# Mutating a nanobody against an Smr domain protein

The target is an Smr domain-containing protein from Mycoplasmatota, or possibly one domain of it. The starting nanobody sits on a helical surface where hydrophobic side chains lie among polar and charged ones.

Target sequence: MNFDYSFSIDLHGQDTTEATASVLNALFSFEQNRNYEFFDIITGNGSGALKFVVLDLLEKERYNYRFLNQSQSAIRVFKRFKRHFD

Starting nanobody: QLQLQESGPGLVKPSETLSLTCTVSGGSISGSISIWGWIRQPPGKGLEWIGHIIVGYSAQYNPSLENRVTISVDTSKNQFSLKLSSVTAADTAVYYCARRGVGFGSGEYFDYRGQGTLVTVSS

Structure prediction before any mutation:
Amino acid sequence: MNFDYSFSIDLHGQDTTEATASVLNALFSFEQNRNYEFFDIITGNGSGALKFVVLDLLEKERYNYRFLNQSQSAIRVFKRFKRHFD
Amino acid sequence: QLQLQESGPGLVKPSETLSLTCTVSGGSISGSISIWGWIRQPPGKGLEWIGHIIVGYSAQYNPSLENRVTISVDTSKNQFSLKLSSVTAADTAVYYCARRGVGFGSGEYFDYRGQGTLVTVSS
């Protein structure tokens, strides 16, 4: 069986509301499919608002991430480790 | 406090369309960006995600069901709905509507769920 271990979403041209919805859907898909180890979010170079919204959401959802480039326009999101709150 | 309640027929004939409505009270379906979803549990089996929608955006569906399922929203009634076409006995299950908000750090996919409604597919 061939498994995909990652995917990416591209937020270029979206406003902050669209971007929030896009990231929420991606996070849901990321958690639903246990095969994925990470996914990437492309915010583009134009608006710091998209980057800020994405990072705020990732921190509120408690995901670890790192920047893939110096301009911080590409963000890699990792699986959350087990939570002890359940 | 937010409450979700499923409604719709409990008996559906094979090959027909299963139609359910989730009524949301104690909060607005369009207030904050949230995931509004449908899940089901066939008798003696685990929970199965059917699909979900974020108000104003396209729905996403379980790939195993996506050619038969439609989820839609009526913001004026504070409701969202499920239609599952061409049903068979395998679609007999307890159906739940559910919600997940932004900013929850729990391991749960949904933070609120209705009490569930049994839908039986039978002649």

All structures and binding outcomes here are computed, and none is measured. Numbering runs sequentially along each chain and follows no antibody scheme.

At the start, the nanobody's CDR1 lies against target T17, T20, L24 and F28, and its CDR2 meets E18, A21, L24, N25 and F28. Its CDR3 reaches target L24, F28, Q32, L57 and E61. Every mutation is made in the nanobody, and each design is built on and compared with the running best, initially the starting sequence.

## 1. I33R and F104Y

With I33R in CDR1 and F104Y in CDR3, computed binding goes down. I33 rests on target T17 and T20, while F104 only grazes the target. A long, charged arginine may suit the threonine patch poorly, but the design has no reliable pose, and neither mutation is tested alone.

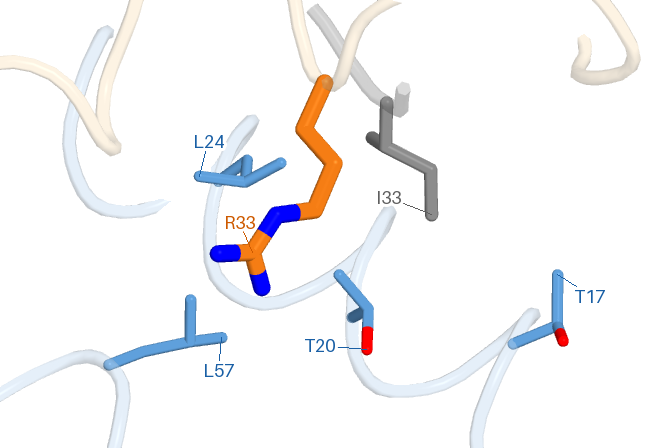
I33R is shown with the old side chain in gray, the new one in orange, and target T17, T20, L24 and L57 in blue. The close-ups each come from a single predicted structure, whose polar contacts are dashed; the description keeps to bonds found in a majority of the models.

## 2. I54N and E108R

Pairing I54N with E108R is predicted to diminish binding. In CDR2, I54 covers target A21 and L24, whereas E108 in CDR3 has no steady partner. The new pose is uncertain, but polar asparagine is plausibly a poor match for those hydrophobic residues.

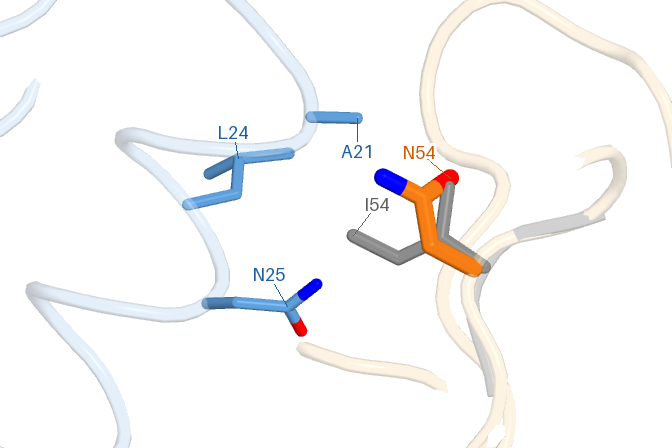
I54N is overlaid on the earlier pose beside target A21, L24 and N25.

## 3. I54N and V102N

Computed binding goes down when I54N comes with V102N. V102 in CDR3 lies against target L24 and L57, so both mutations replace hydrocarbon around L24 with amides, which are costly to bury without hydrogen-bond partners. That may be why no dependable pose emerges.

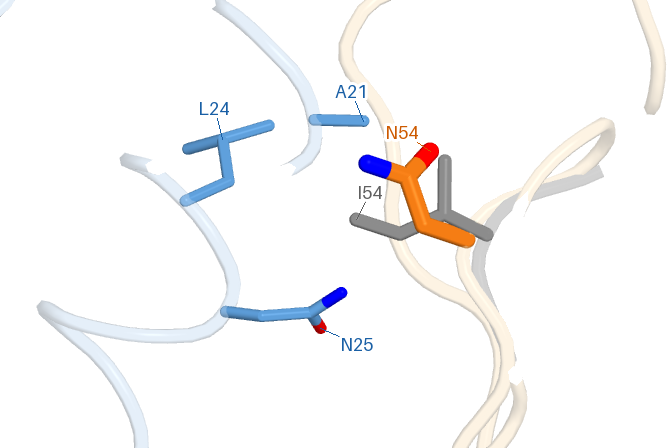
I54N from this design is placed on the earlier pose near target A21, L24 and N25.

## 4. H52Y

H52Y in CDR2 is predicted to diminish binding. The histidine hydrogen-bonds to target N25 and leans on F28. Tyrosine cannot be placed with confidence; its larger ring and more distant polar group may be unable to do both jobs.

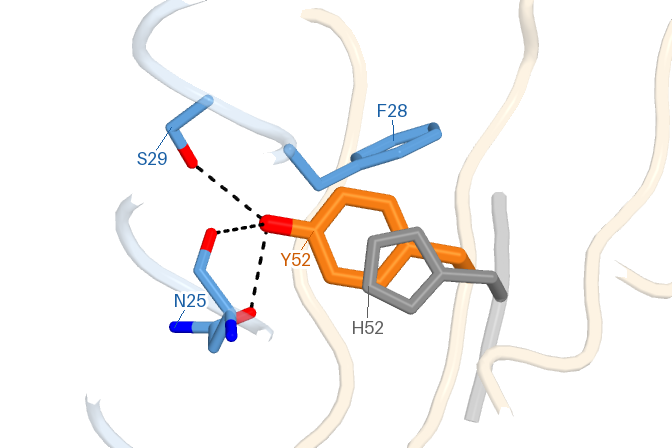
H52Y appears with target N25, F28 and S29.

## 5. Y109L

With Y109L in CDR3, computed binding goes up sharply. Tyrosine touches target F28 and Q32, while leucine keeps only F28. The contacts alone do not explain the gain, though a smaller, purely hydrophobic side chain may fit better against that ring. This design becomes the running best.

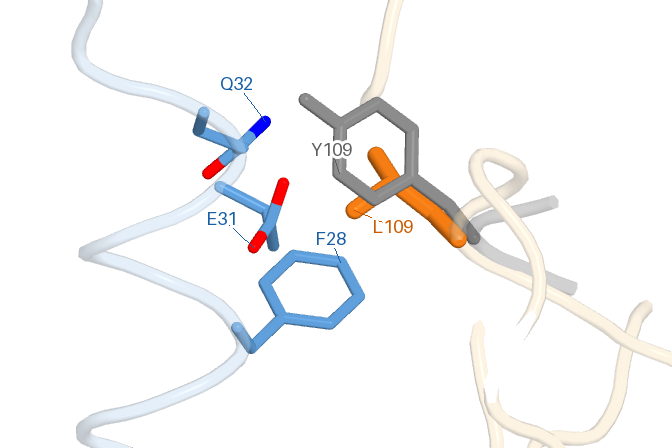
Y109L appears with target F28, E31 and Q32.

## 6. F104S and E108R

Adding F104S and E108R is predicted to boost binding. Position 104 stays marginal, brushing target E61 before and both E61 and R83 after. Unlike the unpartnered glutamate, R108 lies against target D86, and its backbone hydrogen-bonds to R83. Nanobody framework residues I39 and W49 also gain contact with target F85.

The charge reversal may help engage the target's C-terminal tail, which ends in an acidic residue, although this design cannot divide the credit. Both mutations join Y109L in the running best.

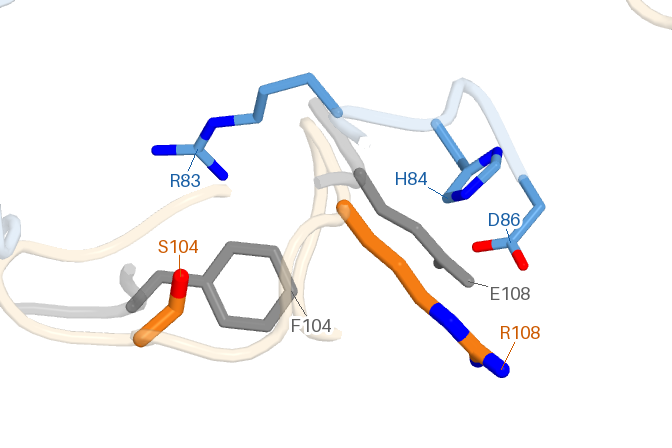
E108R and F104S are shown with target R83, H84 and D86.

## 7. G101Y and R108Y

Computed binding goes down steeply with G101Y and R108Y. G101 only skims target E61, but a tyrosine there may crowd or reshape CDR3, while R108Y removes the positive charge beside target D86. The pose is unresolved, and either mutation could be responsible.

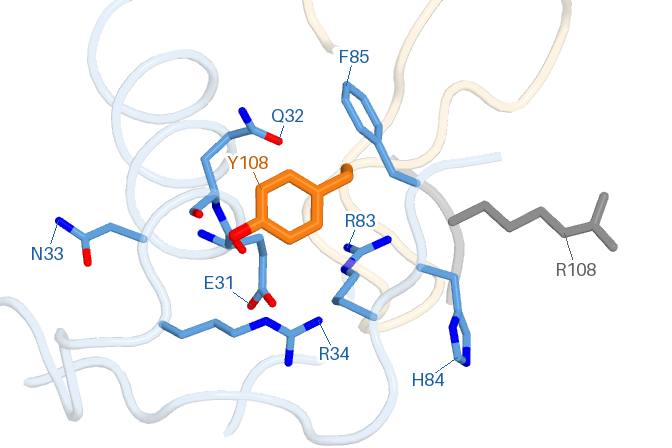
R108Y is overlaid on the earlier pose among target residues including E31, Q32, R83, H84 and F85.

## 8. V102Y

V102Y is predicted to diminish binding. Valine now contacts target L24, L57 and K60; tyrosine keeps L57 and K60 but loses L24. A compact, branched side chain seems to fit between the two leucines better than a long ring.

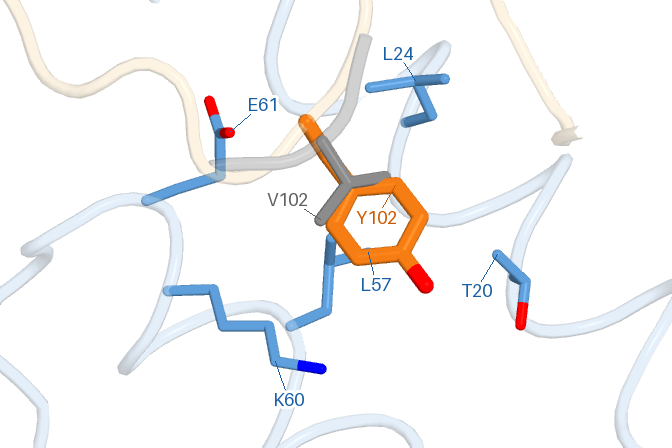
V102Y appears with target T20, L24, L57, K60 and E61.

## 9. R108G and L109S

Together, R108G and L109S send computed binding far down. In the running best, L109 nestles among target F28, E31, R83 and F85 and shares a backbone hydrogen bond with H84. Small, polar serine probably cannot fill that space, and glycine has no side chain to offer target D86. No reliable pose remains.

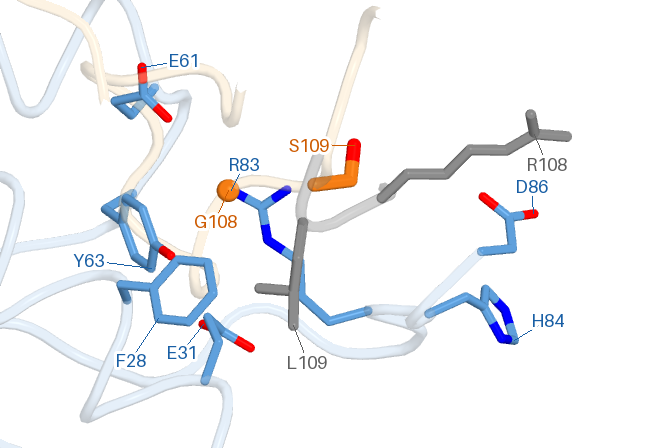
L109S and R108G are placed on the earlier pose near target residues including F28, E31, R83, H84 and D86.

## 10. R100K and G101N

The CDR3 pair R100K and G101N is predicted to diminish binding greatly. R100 forms a salt bridge with target E61, which G101 lightly touches. The mutations may disturb both the bridge and the loop's shape, but the modelled complex is too uncertain to tell.

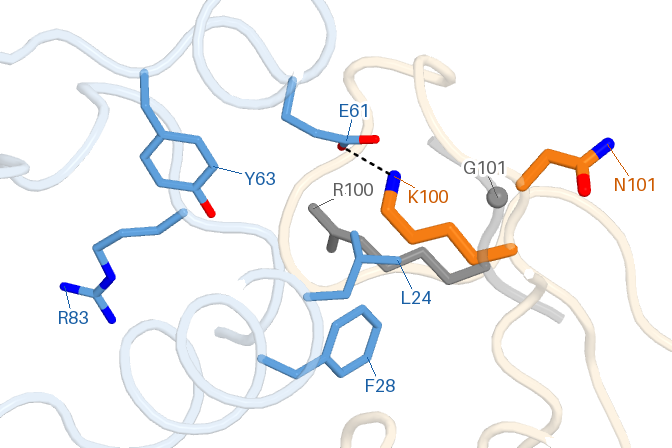
R100K and G101N appear with target L24, F28, E61, Y63 and R83.

## 11. G101Y and R108W

With G101Y and R108W, computed binding goes down sharply. An aromatic ring again replaces the arginine beside target D86, and the nanobody has no trustworthy placement. Because design 7 shares G101Y, neither result isolates the effect of a ring at position 108.

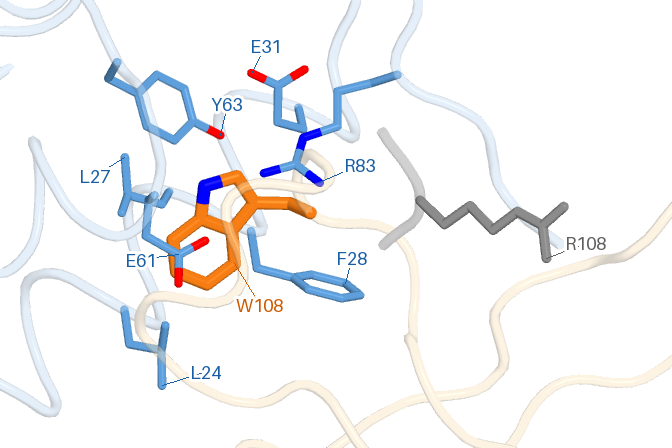
R108W is overlaid on the earlier pose among target residues including F28, E31, E61 and R83.

## 12. I54P

I54P is predicted to diminish binding severely. Isoleucine covers target A21 in the running best. Proline has less reach and constrains the backbone, so it may lose that contact and distort CDR2, though its position cannot be established.

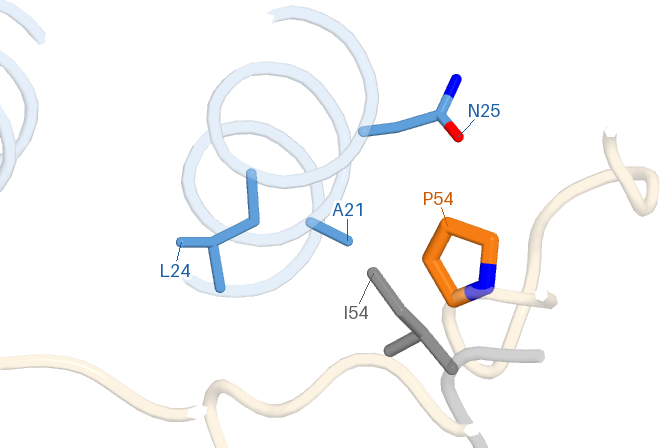
I54P appears with target A21, L24 and N25.

## 13. R100K

R100K alone takes computed binding far down. Lysine keeps the salt bridge to target E61 and no longer puts a like charge close to R83. However, the backbone hydrogen bonds from nanobody R108 and L109 to target R83 and H84 disappear. Arginine's broad, flat end may help organize this region in a way that charge alone cannot.

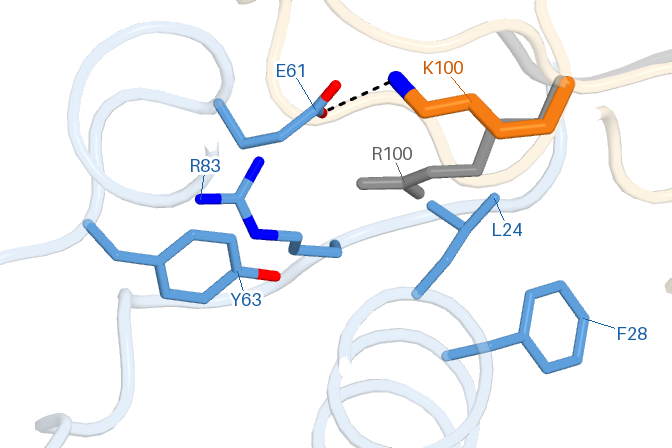
R100K is shown with target L24, F28, E61, Y63 and R83.

## 14. R108T

Computed binding goes down markedly with R108T. Short, neutral threonine is unlikely to reproduce arginine's contact with target D86, and its branching may hinder the backbone's approach to R83. There is no firm pose to confirm this.

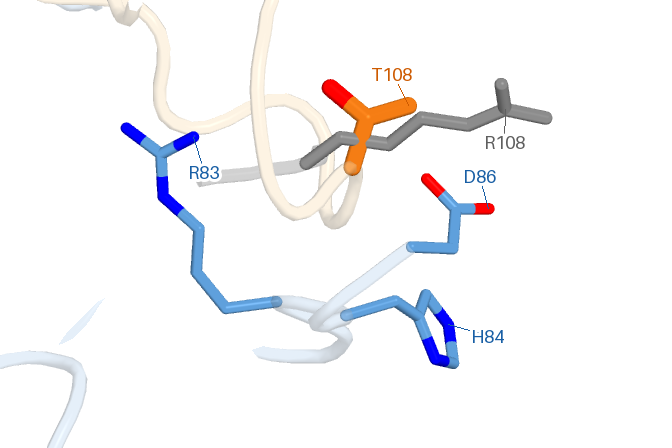
R108T is placed on the earlier pose beside target R83, H84 and D86.

## 15. H52L

H52L is predicted to diminish binding substantially. Leucine could in principle lie against target F28, but its side chain cannot replace histidine's hydrogen bond to N25. That loss may be why the design has no well-defined pose.

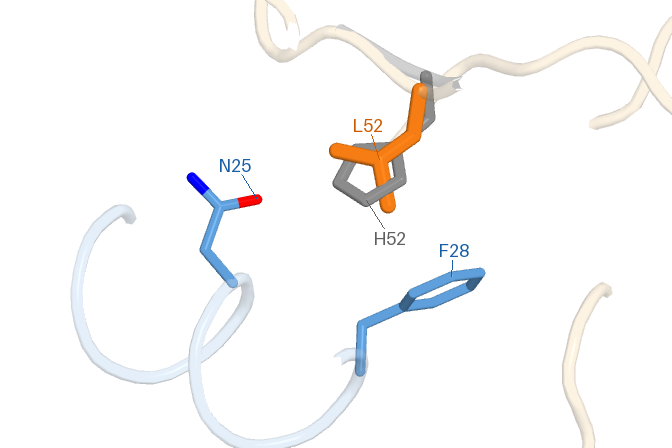
H52L is overlaid on the earlier pose beside target N25 and F28.

## 16. Y57G

With Y57G in CDR2, computed binding goes down steeply. The tyrosine ring covers target E18 and A21. Glycine removes that surface and may also loosen the loop; the resulting placement is uncertain.

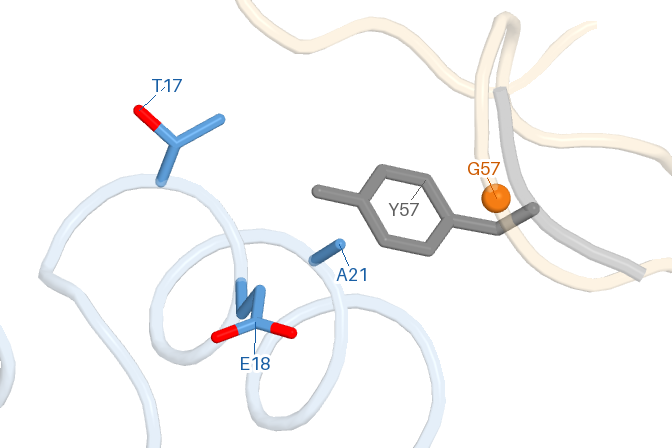
Y57G is placed on the earlier pose near target T17, E18 and A21.

## 17. R108G

R108G alone is predicted to diminish binding. Glycine gives up the contacts with target R83 and D86. Nanobody W49 also loses target F85, and L109 loses its hydrogen bond to target H84, suggesting that arginine helps hold the whole tail. The milder drop than in design 9 points to an added cost from L109S there.

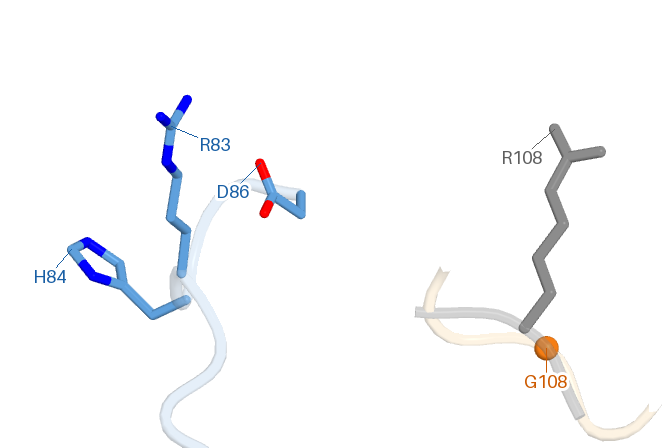
R108G appears with target R83, H84 and D86.

## 18. I35L

With I35L in CDR1, computed binding goes up. Both side chains contact target L24 and F28, and nanobody R108 loses its backbone hydrogen bond to target R83, so the contacts do not explain the gain. Leucine's different branching may fit the patch more comfortably. I35L enters the running best.

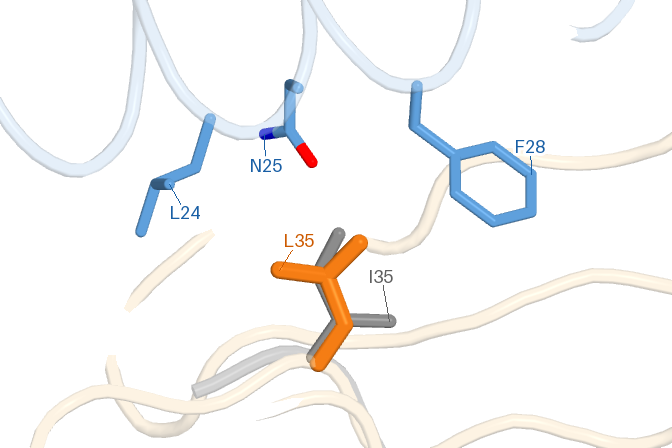
I35L appears with target L24, N25 and F28.

## 19. H52P

H52P is predicted to diminish binding greatly. Proline still touches target F28 but loses the hydrogen bond to N25, and CDR3 loses packing against target K60 and H84. New hydrogen bonds from nanobody W49 to target Q32 and from nanobody Q60 to target N25 apparently do not compensate.

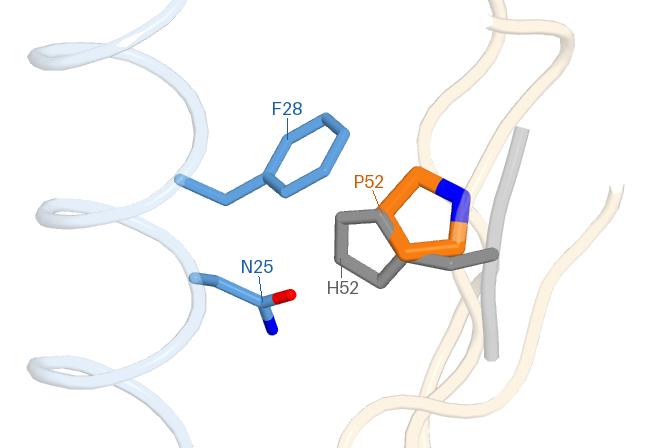
H52P appears with target N25 and F28.

## What the predictions favor

The best overall is design 18, which carries I35L, F104S, E108R and Y109L and has far better computed binding than the start.

Final nanobody: QLQLQESGPGLVKPSETLSLTCTVSGGSISGSISLWGWIRQPPGKGLEWIGHIIVGYSAQYNPSLENRVTISVDTSKNQFSLKLSSVTAADTAVYYCARRGVGSGSGRLFDYRGQGTLVTVSS

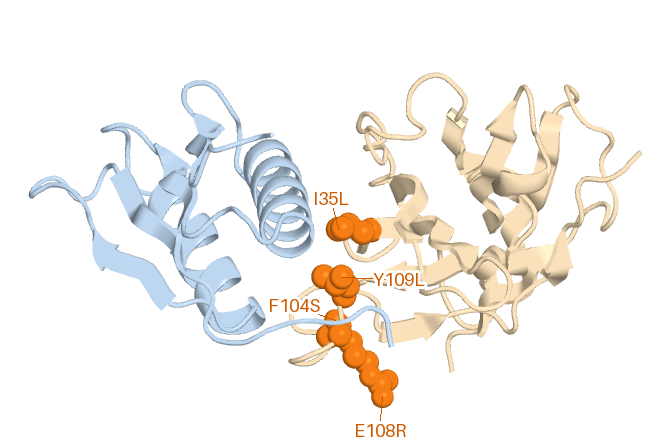
The whole final complex shows the target in pale blue and the nanobody in pale orange, with side chains that differ from the start as orange spheres.

On the target's helices, the predictions favor medium-sized aliphatic side chains: nanobody L35 and L109 against target F28, I54 against A21, and V102 between L24 and L57. Around them, they favor the nanobody's Y57 ring over target E18 and A21, histidine at 52 for target N25, and specifically arginine at 100 for target E61.

At the target's tail, they favor arginine at 108 beside D86, with L109 and the framework gathered around target F85. The evidence for I33, G101 and S104 is weaker, since these change only alongside other mutations.

The predictions argue against tyrosine at 52, 102 or 109, proline at 52 or 54, glycine at 57, short side chains at 108, and probably polar replacements at the hydrophobic contacts.